# Nanobody substitutions against the IS640 transposase

The target is the integrase catalytic domain of the IS640 transposase from Shigella sonnei.

Target sequence: FETQPGYQLQHDWGEVEVEVAGQRCKVNFAVNTLGFSRSFHVFAAPKHDAEHTYESLVRAFRYFGGCVKTVLVDNQKAAVLKNNNGKVVFNSGFLLLADHYNFLPRACRPRRARTKGKVERMVKYLKENFFVRYRRFDSFTHVNQQLEQWIADVADKRELRQFKETPEQRSRWSR

Starting nanobody, numbered sequentially like the target: EVQLVESGGGLVQAGGSLRLSCVASGIIFDDDVLAWYRQPPGNERDWVATIVEDRTKYADSVKGRFTVSRDNAKNTLYLQMNSLEPEDTATYYCWDEDREIWGQGTLVTVSS

In silico complex, binder last:
């Protein structure tokens, strides 16, 4: 495949309260969105700590085929220790991940909301379109299986108003 | 009106050097992710280089020969191309990832 623009991955966490294994609990879900294609990967976990954040990124890299050039993260401690107007001190674990997977780390500047708007919209999309409908799960494995299936069947086939194309169609170009 | 305008292309002998510029008007690059792409004649666009803040990444085919840089005071992205080869012949495009804007392109022709 040819190389197209849009290989910045935007990462963020959302949370929702649903039933897992018969009990209401908080499900954290990491959303990893490619900017150009608007394609995304989701990883549900009981925590949004550094270990689960890095796991979500590794899973997303595998899902997207290893083509990510930059990763945009929020100012969470898993990735960013300090951010003084773009003077960023990254978490050493995140820098090791960046070296291993060969991506450029990038942090949102404080008070610059437009930078991560794509992933924020995807967090909202999941809450309003998946978690409204799917409210009971047997395990976190079951949550992740249902998410993966729903993304393939529904989310990647939605029409993007700006482009009149689906994320699936655009992902072929982002390759 | 927002525009990215590339310049500095032209005809150059193999082994030569060129410096491309991309100037933004109507916006300020600030901390945007910026990149260079190139489209060889009859082929699709290929990624060349990306810059985030002061960190850079290059395609294997240009690593060691090309250098991407930015000057925010001049609102300009640069590509220094050294040791040019005929395979580097292409139209070179500036890309602003955050705003999803292409420049119009500048043609580089490397003769043997």
């Amino acid at each position: 495949f040819e190389t197209q623009p849009g290989y910045q991955l935007q990462h963020d966490w959302g949370e929702v309260e649903v039933e897992v294994a018969g009990q209401r609990c908080k499900v954290n879900f990491a959303v990893n969105t490619l900017g150009f294609s608007r394609s995304f990967h989701v990883f549900a976990a009981p925590k949004h700590d550094a270990e689960h954040t890095y796991e979500s990124l590794v899973r997303a890299f595998r899902y997207f085929g290893g083509c990510v050039k930059t990763v945009l993260v929020d100012n969470q401690k898993a990735a960013v220790l300090k951010n003084n107007n773009g003077k960023v001190v990254f978490n050493s674990g995140f820098l090791l991940l960046a070296d291993h997977y060969n991506f450029l780390p990038r942090a949102c500047r404080p008070r610059r909301a437009r930078t991560k708007g794509k992933v924020e919209r995807m967090v909202k999309y999941l809450k309003e379109n998946f978690f409204v409908r799917y409210r009971r799960f047997d395990s976190f494995t079951h949550v992740n299986q249902q998410l993966e299936q729903w993304i393939a069947d529904v989310a990647d086939k939605r029409e993007l108003r700006q482009f009149k194309e689906t994320p699936e169609q655009r992902s072929r170009w982002s390759r | 009106e927002v525009q990215l305008v590339e310049s500095g292309g032209g005809l150059v002998q193999a082994g030569g050097s060129l410096r491309l510029s991309c100037v933004a008007s109507g916006i300020i690059f600030d901390d945007d992710v910026l990149a260079w792409y190139r489209q060889p004649p009859g082929n699709e666009r290929d990624w060349v280089a990306t810059i985030v803040e002061d960190r850079t990444k290059y395609a294997d085919s240009v690593k060691g020969r090309f250098t991407v840089s930015r000057d925010n005071a001049k609102n300009t992205l640069y590509l220094q191309m050294n040791s040019l080869e005929p395979e580097d012949t292409a139209t070179y495009y500036c890309w602003d990832e955050d705003r999803e804007i292409w420049g119009q392109g500048t043609l580089v022709t490397v003769s043997s």

Every structure here is a model of the target with its binder, and every outcome is a prediction drawn from such models, not a measurement.

## CDR2 and its neighboring loops

With the starting nanobody as the template, the first mutant combines T50H in CDR2 with D98Y in CDR3. Binder T50 grazes target T70 and L104, while binder D98 forms a salt bridge with target R106. Predicted affinity is much lower, and the mutant cannot be placed reliably on the target. Tyrosine gives up the charge pair and histidine may crowd the surface, but either substitution could be responsible.

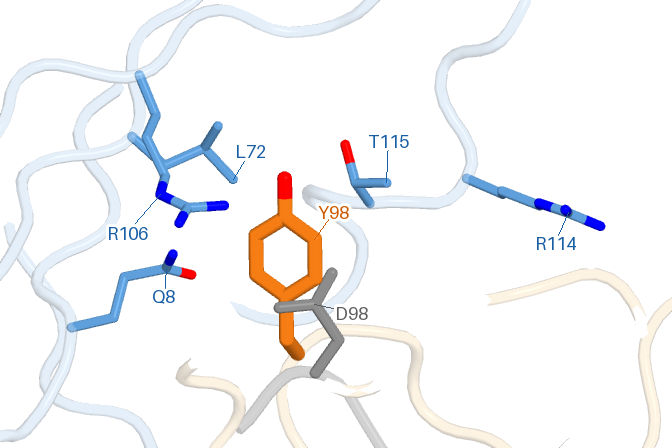
D98Y near target Q8, R106 and R114, with the old side chain in gray, the new one in orange and target residues in blue. Only one of the repeated predictions is pictured each time, with dashes for its possible hydrogen bonds; the text follows the consensus of the predictions, so the two can differ.

The next mutant pairs V33A in CDR1 with K57L in CDR2. Binder V33 rests against target R106; binder K57 lies along target N102 and L104 and hydrogen-bonds to the N102 backbone. The pair is predicted to boost binding and becomes the template. A33 still meets target R106, and L57 trades the hydrogen bond for broader packing against target K69, N102, F103 and L104, although binder E97 loses touch with target G6. Leucine plausibly suits this partly hydrophobic patch, but its contribution cannot be separated from that of alanine.

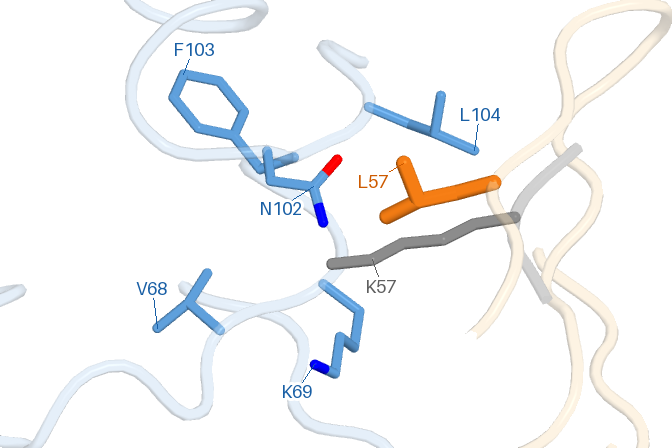
K57L beside target K69, N102, F103 and L104.

I28S and L57F come next, together. Binder I28 in CDR1 has no persistent target contact, whereas L57 covers the patch just described. Predicted affinity is lower, so the template stays. The binder shifts: S28 also lacks a partner, and F57 keeps only target K69. Binder D98 and E100 gain hydrogen bonds, but D31 loses its salt bridge to target R112 and A33 leaves target R106. The ring may fit the patch poorly, though an effect of serine cannot be excluded.

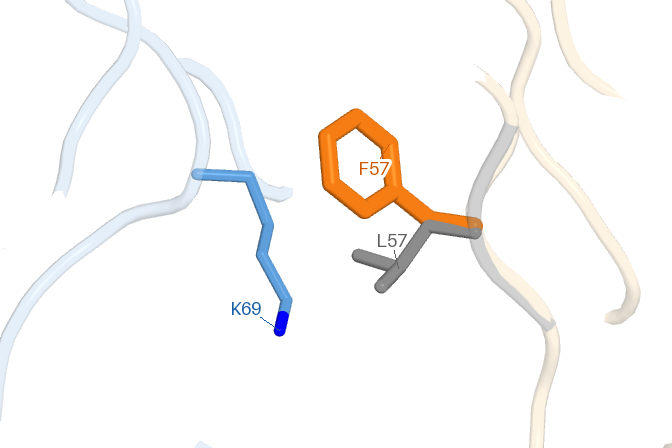
L57F near target K69, with the old binder superimposed on the new pose.

L57Y alone replaces the same leucine, which contacts target K69 and N102 through L104. It is predicted to diminish binding sharply, and leucine is retained. Y57 only brushes target L104. In the shifted pose, binder R55 loses its hydrogen bond to the target P105 backbone, and A33 again parts from target R106. Both aromatic substitutions accompany a displaced binder, suggesting that this site accommodates a rigid ring badly.

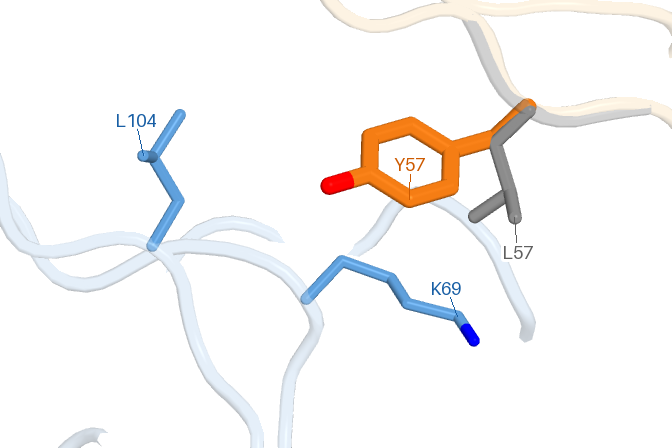
L57Y near target K69 and L104, with the old binder superimposed on the new pose.

## CDR1 and CDR3

F29H changes a CDR1 phenylalanine that makes no lasting contact with the target. Predicted affinity is higher, and H29 joins the template. The histidine lightly touches target R109 and R112. Elsewhere, binder E97 gains a hydrogen bond to target Q8, packing against T70 and a salt bridge with R106. A smaller, more polar ring may sit more comfortably beside the arginine-rich target loop, but the benefit could also be indirect, through the CDR3 contacts.

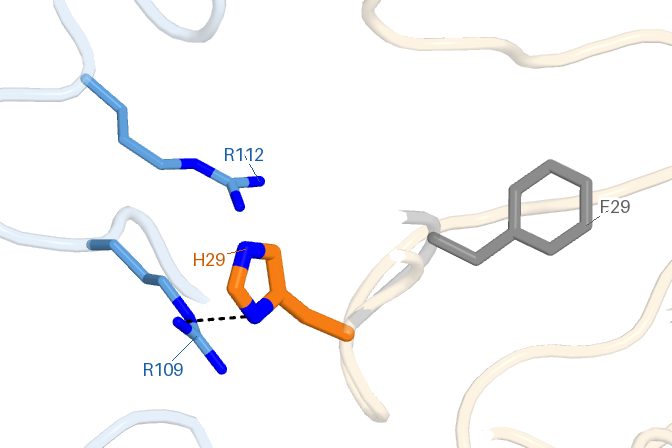
F29H beside target R109 and R112, with the old binder superimposed on the new pose.

D30E lengthens the neighboring acid. Binder D30 pairs with target R109 and R112 in the starting model but has no regular partner in the current template. Predicted binding is essentially unchanged, and D30 stays. E30 finds no partner either, so keeping the charge while adding reach seems to matter little here.

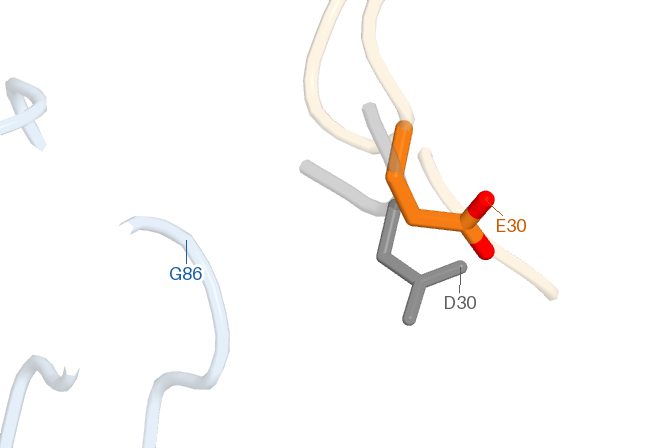
D30E with target G86.

R99Y replaces a CDR3 arginine that has no consistent target contact in the template. This substitution is predicted to boost binding and is carried forward. Y99 has no consistent contact either, and the only gain is binder W95 settling against target G6. The contacts do not readily explain the result. One possibility is that removing a positive charge helps near a basic surface, since R99 lies close to target R114 in the starting model.

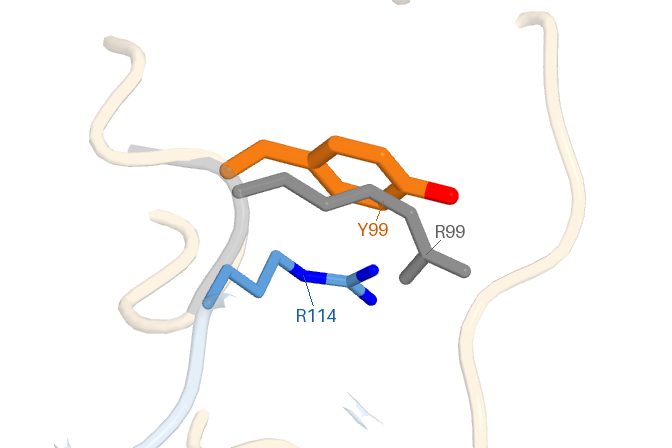
R99Y with target R114.

## The target's L104 strand and arginine-rich loop

I51D and V52F alter adjacent CDR2 residues. Binder I51 makes glancing contact with target L104, and V52 nestles against target L104 and R106. Predicted affinity falls steeply, with no dependable model of the complex, and neither substitution is kept. Position 51 usually points into the nanobody's core, where aspartate could disturb the fold, while phenylalanine may be too bulky against the target strand. The pair does not distinguish these explanations.

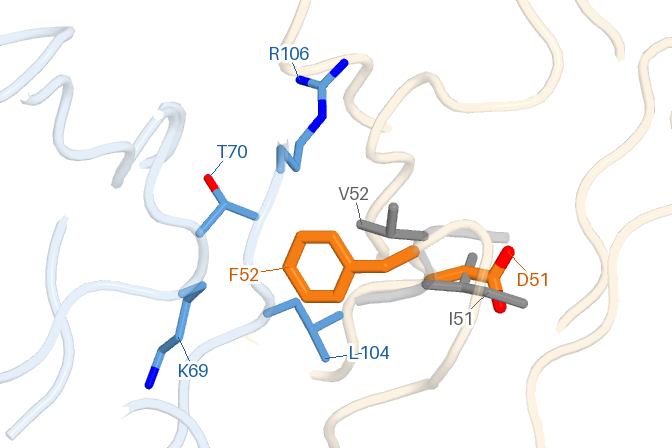
V52F and I51D near target K69, T70, L104 and R106, with the mutant superimposed on the template's pose.

H29E puts an acid in place of the binder histidine, which now leans on target R112. Predicted affinity holds about level, and the template keeps histidine. E29 packs and forms salt bridges with target R109 and R112, and the framework gains contacts near the target's N-terminus. However, binder D31 loses its bridge to R112, and binder W102 leaves target P5. The new acid may partly take over from D31, so the added charge pairs need not bring a net gain.

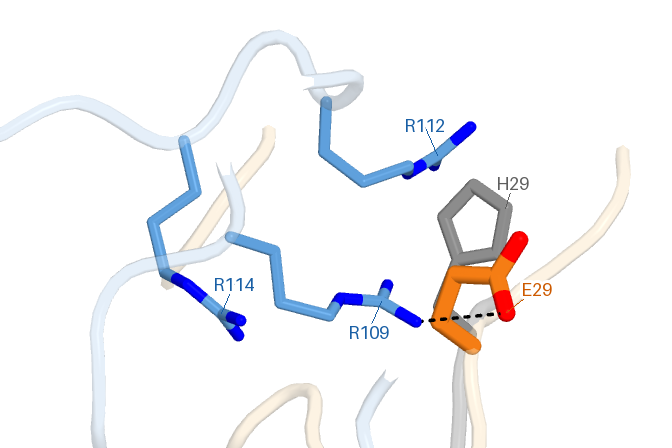
H29E near target R109, R112 and R114.

L57V shortens the CDR2 leucine, which in this template contacts target N102, F103 and L104. The mutant is predicted to diminish binding and is set aside. V57 still reaches target N102 and L104 but misses F103. Binder W95 also exchanges target G6 for Q4. Together with the aromatic mutants, this suggests that hydrophobicity alone is insufficient: valine seems too short, and rings seem the wrong shape.

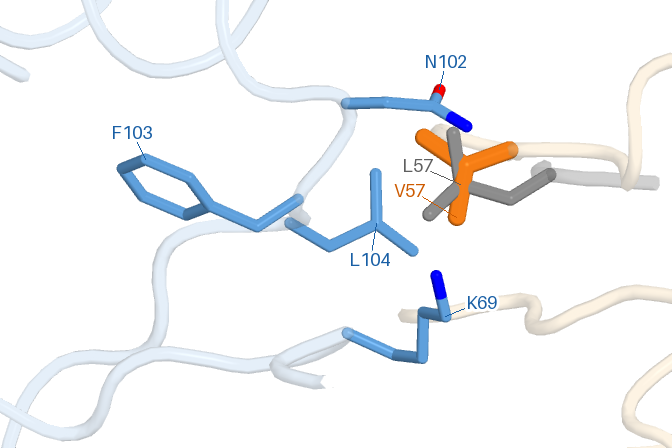
L57V beside target K69, N102, F103 and L104.

Another mutant joins H29Y in CDR1 to E100Q in CDR3. Binder H29 contacts target R112, and binder E100 forms a salt bridge with K118 in a target helix. Predicted affinity is lower, leaving the template unchanged. Y29 lies against target R111 and R112, and binder D32 gains a bridge to R112, but neutral Q100 merely skims target G35. Losing the K118 pairing is a plausible cause. Tyrosine may contribute too, given that the similar phenylalanine is less favored than histidine here.

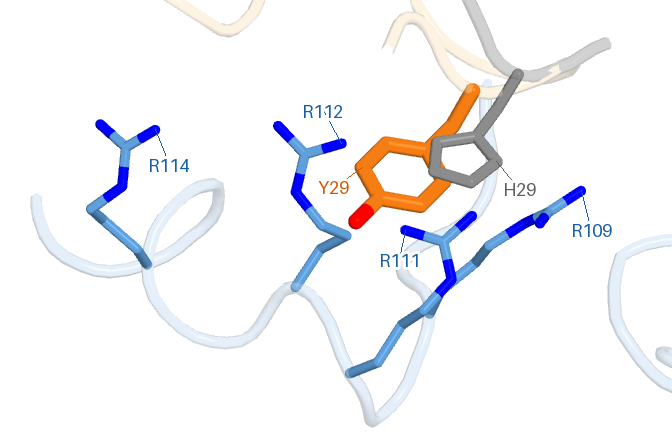
H29Y near target R109, R111, R112 and R114.

## Polar contacts across the loops

E97Q removes a CDR3 charge while nearly preserving the side chain's shape. Binder E97 packs against and hydrogen-bonds to target Q8 and T70, and forms a salt bridge with target R106. The substitution is predicted to diminish binding, so glutamate remains. Q97 keeps only the packing against target Q8, and binder W95 loses target G6. The carboxylate probably holds this polar network together in a way that an amide cannot.

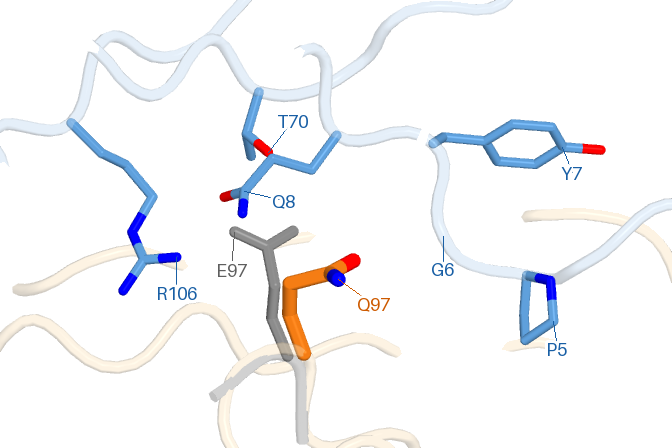
E97Q among target P5, G6, Q8, T70 and R106.

D31I is tested together with L57F. Binder D31 in CDR1 forms salt bridges with target R109 and R112 and a backbone hydrogen bond to target R106, while binder L57 contacts target N102 through L104. Predicted affinity is far lower, no trustworthy binding arrangement emerges, and the mutant is dropped. Isoleucine cannot pair with the arginines, and phenylalanine at 57 has already appeared in an unfavorable mutant. Both may contribute, in unknown proportions.

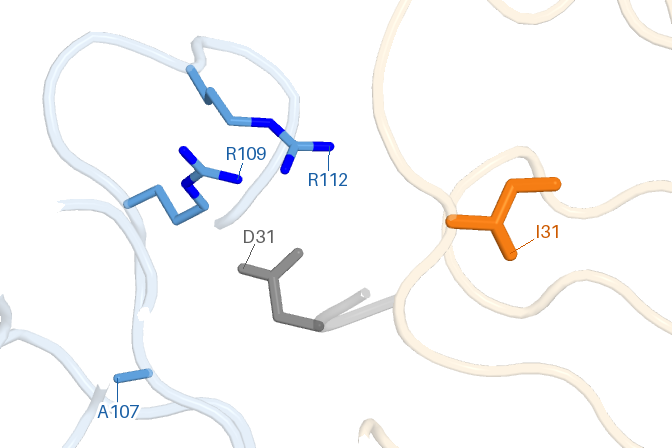
D31I near target A107, R109 and R112, with the mutant superimposed on the template's pose.

R55T shortens a CDR2 arginine that hydrogen-bonds to the backbone of target P105. This single substitution is predicted to diminish binding severely, and R55 stays. The mutant's position on the target is too uncertain to assign contacts. Threonine probably cannot reach the backbone carbonyl that arginine engages. Positive charge is thus not uniformly unwelcome on this binder, even against a basic surface.

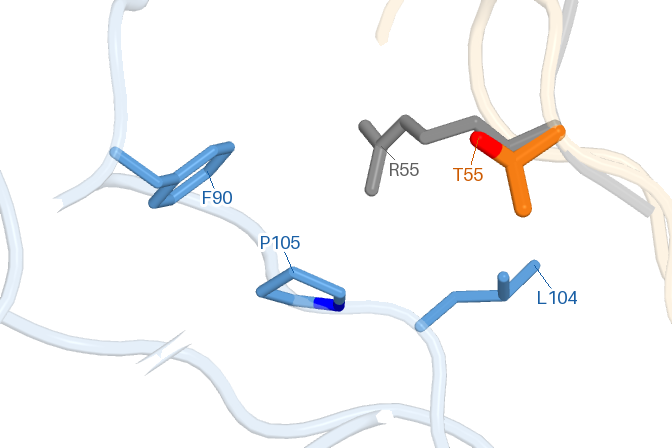
R55T near target F90, L104 and P105, with the mutant superimposed on the template's pose.

E100D keeps the charge but shortens the CDR3 side chain that pairs with target K118. Predicted affinity is lower, and the template retains E100. D100 rests against target F36 without the salt bridge. Binder W95 also meets target F36, while binder R55 loses its hydrogen bond and binder W102 leaves target P5. Since both aspartate and glutamine lose the K118 pairing, that contact appears to require glutamate's length as well as its charge.

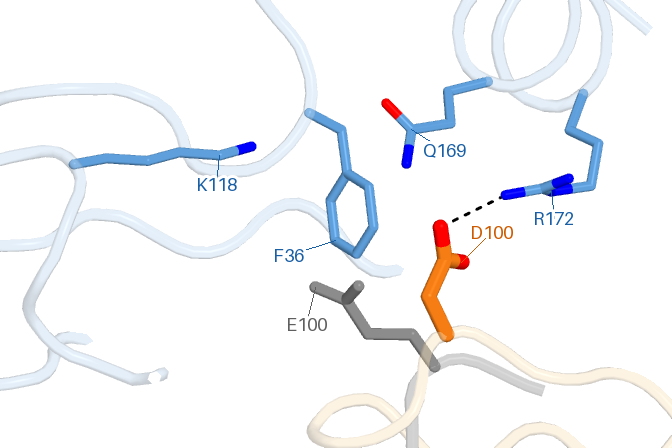
E100D near target F36, K118, Q169 and R172.

## The resulting interface

The best design overall carries F29H, V33A, K57L and R99Y. Its predicted affinity is much higher than that of the starting nanobody, and its interface is modeled with confidence.

Final nanobody: EVQLVESGGGLVQAGGSLRLSCVASGIIHDDDALAWYRQPPGNERDWVATIVEDRTLYADSVKGRFTVSRDNAKNTLYLQMNSLEPEDTATYYCWDEDYEIWGQGTLVTVSS

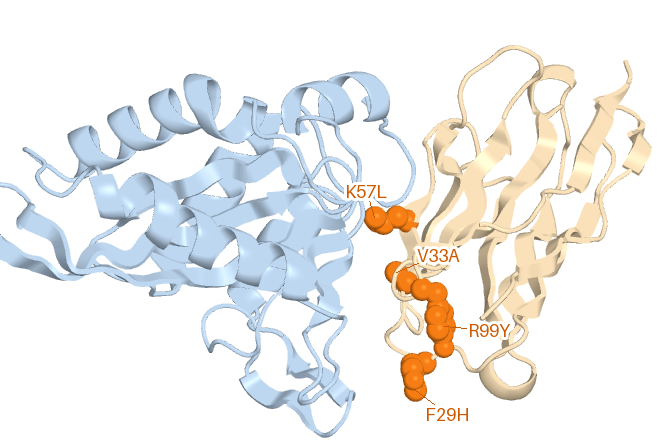
The whole final complex, with the target in pale blue, the binder in pale orange and side chains that differ from the start as orange spheres.

The predictions favor well-placed acids facing the target's basic residues. Binder D31 engages target R109 and R112, D98 engages R106 and R112, E97 links Q8, T70 and R106, and E100 reaches K118. Single substitutions support glutamate at 97 and 100, whereas the evidence for D31 and D98 comes from contacts and paired substitutions.

Along the target's N102 to R106 stretch, the models prefer binder L57 for its reach and shape, and R55 for its backbone hydrogen bond. The compact binder residues A33, T50 and V52 complete this face, while binder W47, W95 and W102 cover target K69, G6 and P5, respectively. At the edge, histidine and glutamate serve about equally at binder position 29, and tyrosine is preferred to arginine at 99.

The predictions argue against aromatic or shorter side chains at binder position 57, shortening R55 or E100, and neutralizing the contacting acids. More tentatively, they discourage added bulk at 50 and 52 and a charge at 51.